# Antibody Mutations at the Surface of DDX59

The target was a segment of human DDX59, a probable ATP-dependent RNA helicase. Its binding site was largely helical, with a nonpolar patch bordered by charged side chains and neighboring loops.

Target sequence: NVRQIILWVEDPAKKKKLFEILNDKKLFKPPVLVFVDCKLGADLLSEAVQKITGLKSISIHSEKSQIERKNILKGLLEGDYEVVVSTGVLGRGLDLISVRLVVNFDMPSSMDEYVHQIGRVGRLGQNGTAITFINNNSKRLFWDIAKRVKPTGSILPPQLLNSP

Starting antibody Fv: VH: QVQLQESGPGLVKPSQTLSLTCTVSGYTFTDYWIHWVRQAPGQGLEWMGIINPKGGHTSYAQKFKDRLTISKDTSKNQVVLTMTNMDPVDTATYYCARLHFDMGGEYFDYWGHGTLVTVSS VL: DIVMTQTPLSLPVTPGEPASISCRASQSVYRYLAWYQQKPGQAPRLLIYDASNRATGIPPRFSGSGYGTDFTLTINNIESEDAAYYFCQQRSDEPLTFGEGTKVEIK

Predicted starting complex, target first:
């Protein structure tokens, strides 16, 4: 099933944390899907992943055609890409993929989106991991995140649990 | 020291094609995306489009898609704006600006001085 | 297109006192908002990026706050050289869009 890890990461530290995850041989298991909340951010981050780590990386967002998005996701599953960085608007092609690791670089704006994004992990009977970066910008979702994740036994960040 | 400098004609006749060049120095040309922004006299700023000089990927504001091309010449450290069918409403100061990316954020840190383009018969 | 609305459009200030400029987005731009200063005949100068981060070389009297749709630039202890136009800009979605600007004047 899906192991849900919630990490407290301030916005300026998110890139460093992502690269630590991608270099961690215990956590990094391609194919990997990284979700961000900004189109330009997806383009820049995928370029940085390739430059810094050498991993084959590309972005998906709404300015790419449906056919392009499908081909990129197919390439992720076939090993042409090891990391895909996407905004949350993957659309119709999302149901066709199963990845080993999801990183929510940016916490989604709703719990419905969170559930859809982590649902890309562990399909086809494989175990998988979803790592989500959170900070005070997503404060309104803290209760819902805690309610969903706490029963799984994962340790939640104290900054989330101690939020008023 | 990082510098961006726009150059091109100051006067263009209606229906003609404008070509502006943004020449950069003081950093590695392919490491930073470049955007173009214009400002009509007495008015606010209007984003036109952006280019990644590494691979030449571009994106344009919808308003300009039919007549705007942004291209690059890596050997000259240049980004080129080409806009067809110029109209007097396109009279503006045109700026290029560099998009910085680091571990802490993404922002437009250096801008050129701008070049005024007047479109008049 | 995301519309960025600035208030006020004109802001007379007294040196040594604080001033605030508001920027409102027509939809959430998350943290992806920048503030620029522009003096006559010059290009914009980046002050604040990602809502609250000061750019290199910007004095600490400039600060930014906000997330989502409502953002504020605060200038504490106004100096005479702070007279300028100030613009917000979102980079959450294309086209990137700017506020109309706020003219800050020494009265």
């Amino acid at each position: 099933n899906v192991r849900q890890i919630i990490l407290w990461v301030e916005d300026p530290a998110k890139k460093k944390k992502l690269f630590e995850i991608l270099n961690d041989k215990k956590l990094f298991k391609p194919p990997v899907l990284v979700f961000v909340d900004c189109k330009l951010g997806a383009d820049l981050l995928s370029e940085a992943v390739q430059k810094i780590t050498g991993l084959k990386s590309i972005s998906i967002h709404s300015e790419k055609s449906q056919i392009e998005r499908k081909n990129i996701l197919k390439g992720l599953l076939e090993g042409d890409y090891e990391v895909v960085v996407s905004t949350g608007v993957l659309g119709r092609g999302l149901d066709l993929i199963s990845v080993r690791l999801v990183v929510n670089f940016d916490m989604p704006s709703s719990m419905d989106e969170y559930v859809h994004q982590i649902g890309r992990v562990g399909r086809l009977g494989q175990n998988g991991t979803a790592i989500t970066f959170i900070n005070n910008n997503s404060k309104r979702l803290f209760w819902d995140i805690a309610k969903r994740v706490k029963p799984t036994g994962s340790i939640l960040p104290p900054q989330l649990l101690n939020s008023p | 020291q990082v510098q961006l400098q726009e150059s091109g004609p100051g006067l263009v006749k209606p229906s003609q094609t404008l070509s502006l060049t943004c020449t950069v120095s003081g950093y590695t040309f392919t490491d930073y995306w470049i955007h173009w922004v214009r400002q009509a006299p007495g008015q606010g700023l209007e984003w036109m489009g952006i280019i990644n000089p590494k691979g030449g990927h571009t994106s344009y504001a919808q308003k300009f898609k039919d007549r705007l091309t942004i291209s690059k010449d890596t050997s000259k450290n240049q980004v080129v704006l080409t806009m067809t069918n110029m109209d007097p409403v396109d009279t503006a100061t045109y700026y290029c600006a560099r998009l910085h990316f680091d571990m802490g954020g993404e922002y437009f840190d250096y801008w050129g001085h701008g070049t005024l383009v007047t479109v008049s018969s | 297109d995301i519309v960025m609305t600035q208030t006020p459009l004109s802001l007379p200030v007294t040196p040594g006192e604080p001033a605030s400029i508001s920027c409102r987005a027509s939809q959430s731009v998350y943290r992806y908002l920048a503030w620029y200063q522009q003096k006559p005949g010059q290009a914009p100068r980046l002050l604040i990026y990602d809502a609250s981060n000061r750019a290199t070389g910007i004095p600490p009297r400039f600060s930014g706050s906000g997330y989502g749709t409502d953002f504020t630039l605060t200038i504490n202890n106004i100096e005479s050289e702070d007279a300028a136009y100030y613009f917000c800009q979102q980079r959450s979605d294309e086209p990137l869009t700017f506020g109309e600007g706020t003219k800050v004047e020494i009265k």

All structures and binding outcomes described here were computed, not measured. Antibody residues carry the prefix H: (heavy chain) or L: (light chain), and target residues carry none. Numbering runs sequentially along each chain. Each design was made from, and compared with, the best one so far, called the parent.

In the starting model, heavy-chain loops covered L40, L44 and A48 and made polar contacts with K15, E47 and K51. The light chain lay alongside, against D11, D37, K39 and D106.

## 1. H:F101Y

In a word, the prediction for H:F101Y was worse. The phenylalanine, in CDR-H3, had rested against K15, L44 and A48. Tyrosine kept these neighbors and also reached L45, so lost contacts did not explain the result. Its hydroxyl may have been costly to bury in such nonpolar surroundings. The starting design remained the parent.

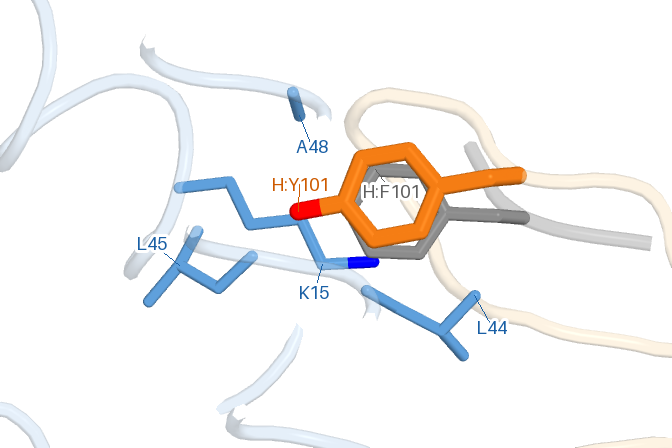
H:F101Y is shown with the old side chain in gray, the new one in orange, and target residues K15, L44, L45 and A48 in blue. In every panel, a dashed line is a polar contact in that particular model; the description keeps to bonds found in a majority of the models.

## 2. H:F101M and L:Y30R

For H:F101M with L:Y30R, predicted binding was about steady. Methionine held on to L44 and A48 but gave up K15. In CDR-L1, arginine lay against D37 as tyrosine had, adding a salt bridge to it and a hydrogen bond to the M107 backbone. Elsewhere, L:D93 lost its salt bridge to K39. Gains and losses may have canceled, and neither mutation was kept.

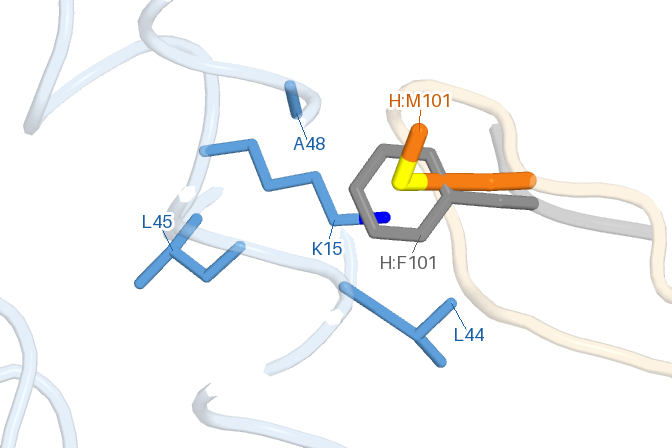
H:F101M is shown beside target residues K15, L44, L45 and A48.

## 3. H:L99H and H:E106R

CDR-H3 was altered by H:L99H and H:E106R, and the binder's predicted grip was thereby greatly loosened. The leucine had covered L40 and L44, while the glutamate had touched L44 and paired with K15. The mutant could not be placed reliably on the target. A polar ring against leucines, or a positive charge facing a lysine, could each have been responsible. Both mutations were dropped.

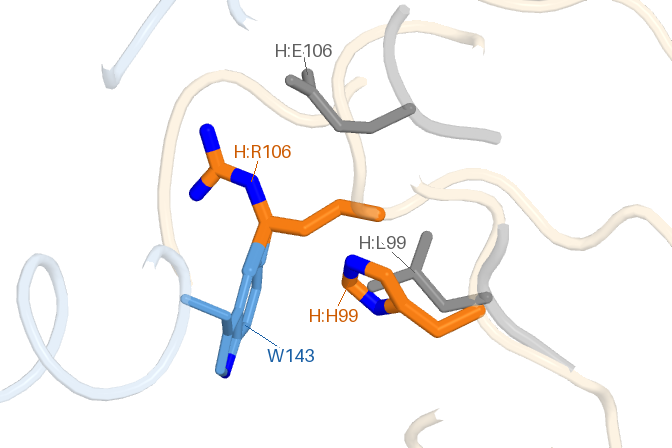
H:L99H and H:E106R are shown with target residue W143, the parent overlaid on the new pose.

## 4. H:K54R and H:F101W

One word summed up the forecast for H:K54R with H:F101W: better. In CDR-H2, lysine had only grazed E47, whereas arginine formed a salt bridge with it, despite approaching the positive K51. Tryptophan met K15, L44 and A48 as phenylalanine had, but with a broader ring. L:D93 gained packing against K39, and L:Y32 lost its packing against D37. Either mutation could have supplied the benefit, and this design became the parent.

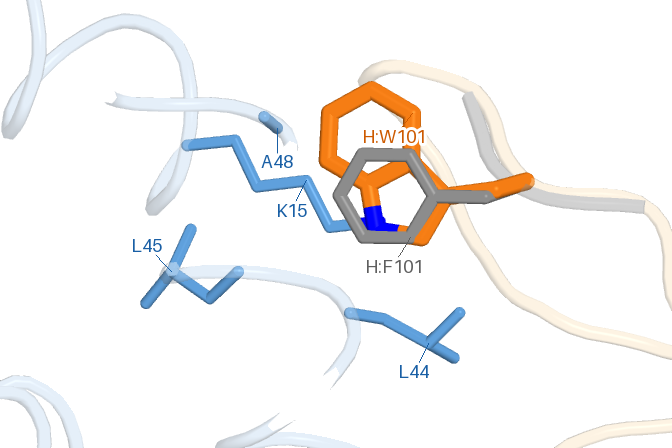
H:F101W is shown among target residues K15, L44, L45 and A48.

## 5. H:W33E and H:W101F

For H:W33E with H:W101F, computed binding was far lower. H:W33, in CDR-H1, had spread across L40, D43 and L44 and hydrogen-bonded to E47. No trustworthy arrangement emerged for the mutant. Glutamate probably sacrificed that packing and brought negative charge toward D43 and E47, although the return to phenylalanine at H:101 may also have contributed. The parent stood.

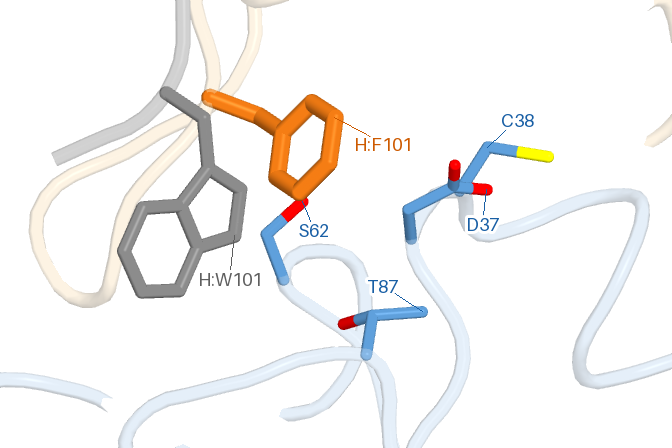
H:W101F is shown with target residues D37, C38, S62 and T87, the parent superimposed on the new pose.

## 6. H:W33M and H:W101F

The binder received H:W33M and H:W101F, and its modeled hold became far weaker. Its position on the target was again uncertain. Methionine is uncharged, so repulsion could not account for both H:33 results. The flat ring and hydrogen-bond donor of tryptophan plausibly mattered, but both designs also carried H:W101F, which left the cause unresolved. Neither mutation was retained.

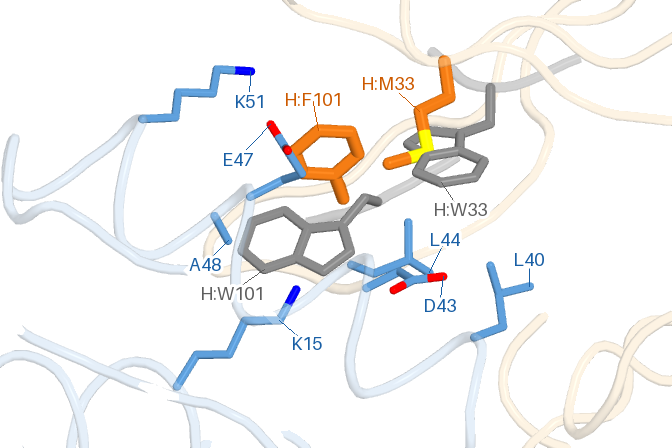
H:W33M and H:W101F are shown with target residues K15, L40, D43, L44, E47, A48 and K51.

## 7. H:N52H and H:W101F

Put briefly, H:N52H with H:W101F was predicted to be far worse. H:N52, in CDR-H2, had hydrogen-bonded to E47, which it shared with H:W33. The bulkier histidine may not have fitted that arrangement, but there was no dependable model to inspect, and its effect could not be separated from that of H:W101F. The parent was unchanged.

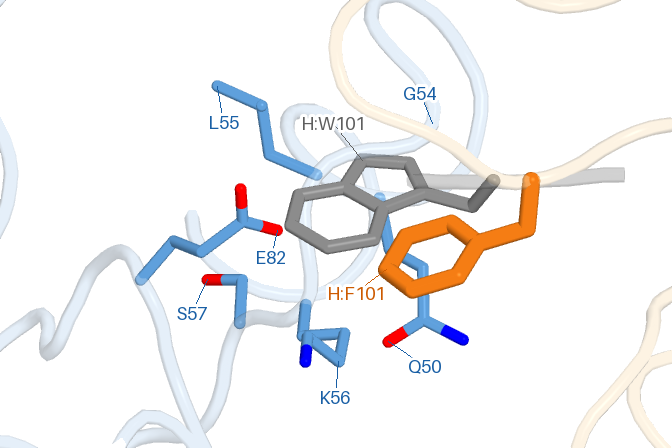
H:W101F is shown with target residues Q50, G54, L55, K56, S57 and E82, the parent laid over the new pose.

## 8. H:W101G

For H:W101G alone, expected binding was far lower. Glycine removed the side chain that had lain against K15, L44 and A48, and no well-defined complex remained. Besides giving up nonpolar contact, glycine may have made CDR-H3 too flexible to hold its shape. Tryptophan stayed.

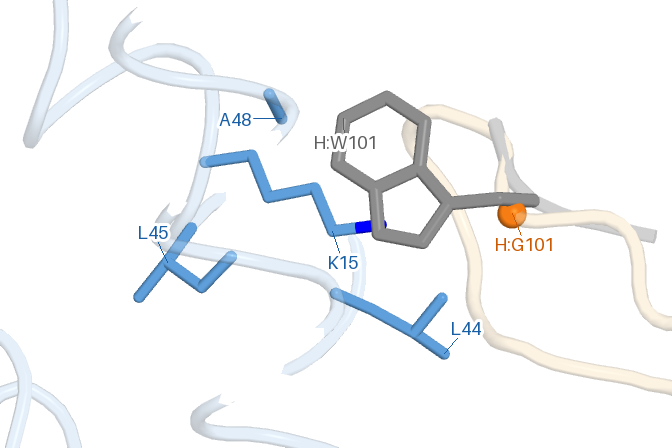
H:W101G is shown near target residues K15, L44, L45 and A48.

## 9. H:W101F and L:R31G

H:W101F and L:R31G were introduced, and the predicted grip slackened sharply. L:R31, in CDR-L1, had leaned on D11 and formed salt bridges with D11 and D106, which presumably outweighed its closeness to K14. Glycine could supply neither bridge, and the mutant's placement was unreliable. H:W101F again clouded the attribution, and the design was set aside.

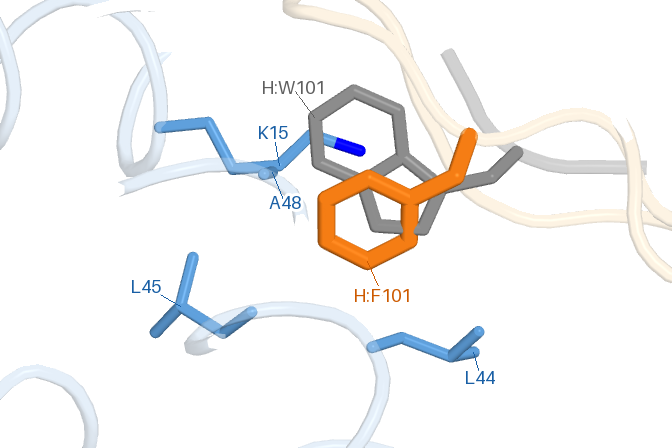
H:W101F is shown beside target residues K15, L44, L45 and A48.

## 10. L:E94S

The computed verdict on L:E94S, in a word, was better. This CDR-L3 glutamate had sat close to the similarly charged E63. Serine, small and neutral, scarcely reached E63, which suggested that the gain came from relieving repulsion. Relative to the parent, H:M103 gained contact with K16, L:Y32 settled back against D37, and H:G105 made a backbone hydrogen bond with K15, while L:D93 lost its packing against K39. This design became the parent.

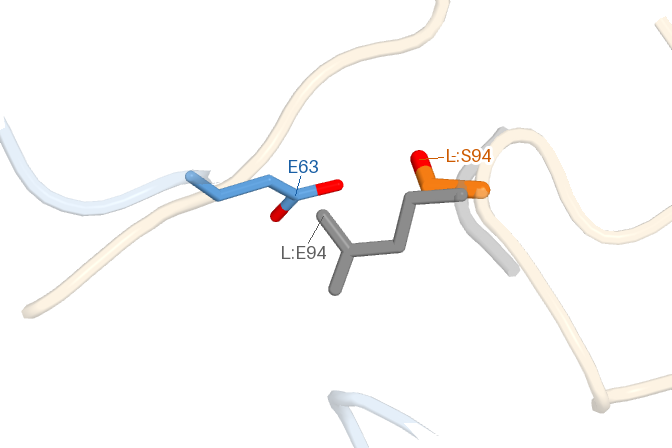
L:E94S is shown with target residue E63.

## 11. H:W101V and H:G104A

For H:W101V with H:G104A, predicted binding was roughly unchanged. In the new parent's model, the tryptophan lay against A48, K51 and I52, whereas valine only brushed K15 and L44. Farther along CDR-H3, alanine pressed against P12, which glycine had hardly reached, and the H:G105 hydrogen bond to K15 disappeared. Alanine may have offset a loss, or valine may have supported the loop well enough without a large ring. Neither mutation was carried forward.

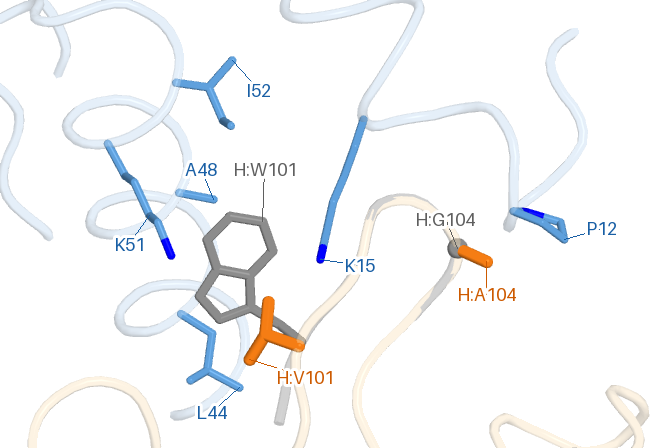
H:W101V and H:G104A are shown with target residues P12, K15, L44, A48, K51 and I52.

## 12. H:W101E and L:Y30H

The binder was changed by H:W101E and L:Y30H, which greatly loosened its computed hold. The tryptophan had contacted A48, K51 and I52, and the tyrosine D37, but the replacements could not be positioned with confidence. Burying a carboxylate beside A48 and I52 was a plausible penalty, although the histidine could not be excluded as a cause. The parent was retained.

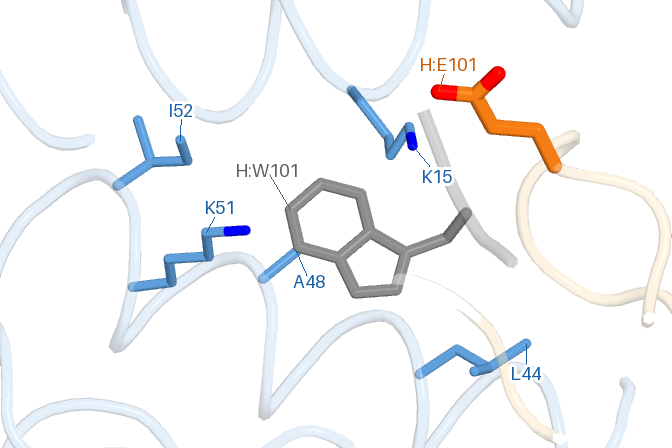
H:W101E is shown among target residues K15, L44, A48, K51 and I52.

## 13. H:M103F and H:G104S

Reduced to a word, the prediction for H:M103F with H:G104S was better. The CDR-H3 methionine had touched K15, K16 and F19. Phenylalanine preserved these contacts and extended to I52, while serine, like glycine, only skimmed P12. Fuller packing by the aromatic ring seemed the likelier explanation, though serine might have steadied the loop. Both mutations passed into the new parent.

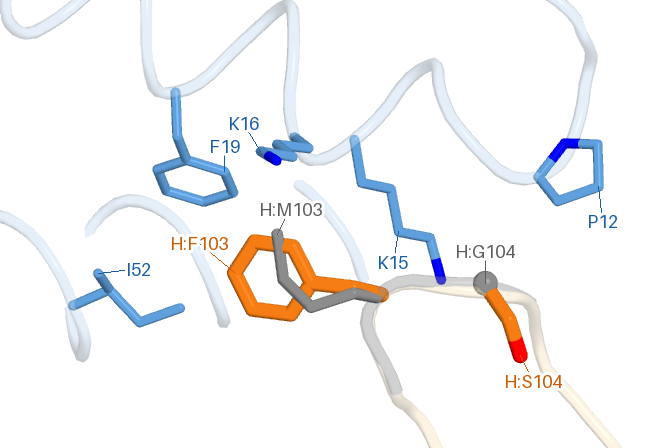
H:M103F and H:G104S are shown with target residues P12, K15, K16, F19 and I52.

## 14. H:F103V and L:Y30H

For H:F103V with L:Y30H, modeled binding was lower. Valine retained only K16, losing K15, F19 and I52. In addition, H:L99 left L40, and H:W101 exchanged K15 and L44 for K51. Histidine lay against D37 as tyrosine had, and L:Y32 gained a hydrogen bond to that residue. The losses thus pointed toward the short valine, although it was not tested alone. The parent was kept.

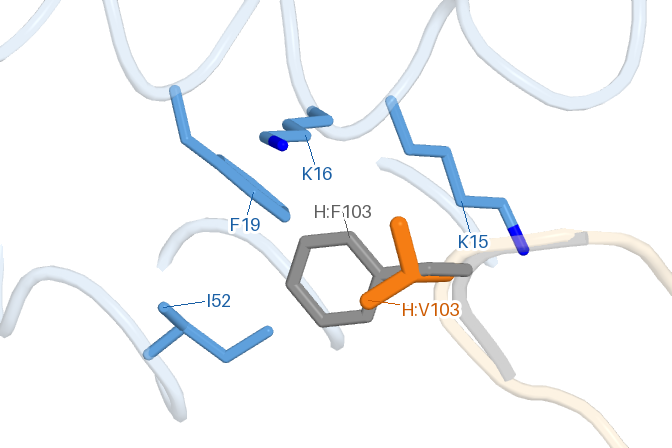
H:F103V is shown near target residues K15, K16, F19 and I52.

## The resulting antibody

Design 13 was the best overall. It carried H:K54R, H:F101W, H:M103F, H:G104S and L:E94S, and was predicted to bind far better than the start, through a confidently modeled interface.

Final sequence: VH: QVQLQESGPGLVKPSQTLSLTCTVSGYTFTDYWIHWVRQAPGQGLEWMGIINPRGGHTSYAQKFKDRLTISKDTSKNQVVLTMTNMDPVDTATYYCARLHWDFSGEYFDYWGHGTLVTVSS VL: DIVMTQTPLSLPVTPGEPASISCRASQSVYRYLAWYQQKPGQAPRLLIYDASNRATGIPPRFSGSGYGTDFTLTINNIESEDAAYYFCQQRSDSPLTFGEGTKVEIK

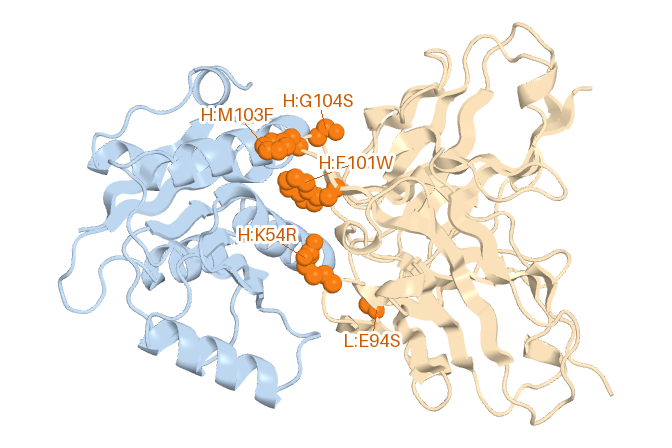
The whole final complex is shown with the target in pale blue, the binder in pale orange, and side chains that differ from the start as orange spheres.

## What the target asked of a binder

The predictions favored nonpolar coverage of the helices: H:W33 and H:L99 over L40 and L44, H:W101 against L44, A48 and I52, and H:F103 against F19 and I52. Methionine or valine at H:101 was tolerated alongside a second mutation, whereas tyrosine and glycine each lowered predicted binding on their own.

Around this core, the favored design matched the target's polar groups. H:W33 and H:N52 hydrogen-bonded to E47, H:E106 paired with K15, L:R31 with D11 and D106, and L:D93 with K39. The neutral L:S94 made a backbone hydrogen bond with E63. The role of H:R54 was less certain, since its salt bridge to E47 was absent from the final model.

The predictions argued against glutamate at L:94, beside E63. On the weaker evidence of paired mutations, they also discouraged placing charged or polar side chains on the nonpolar patch, shrinking H:F103, reversing the charge of H:E106, and replacing H:W33, H:N52 or L:R31.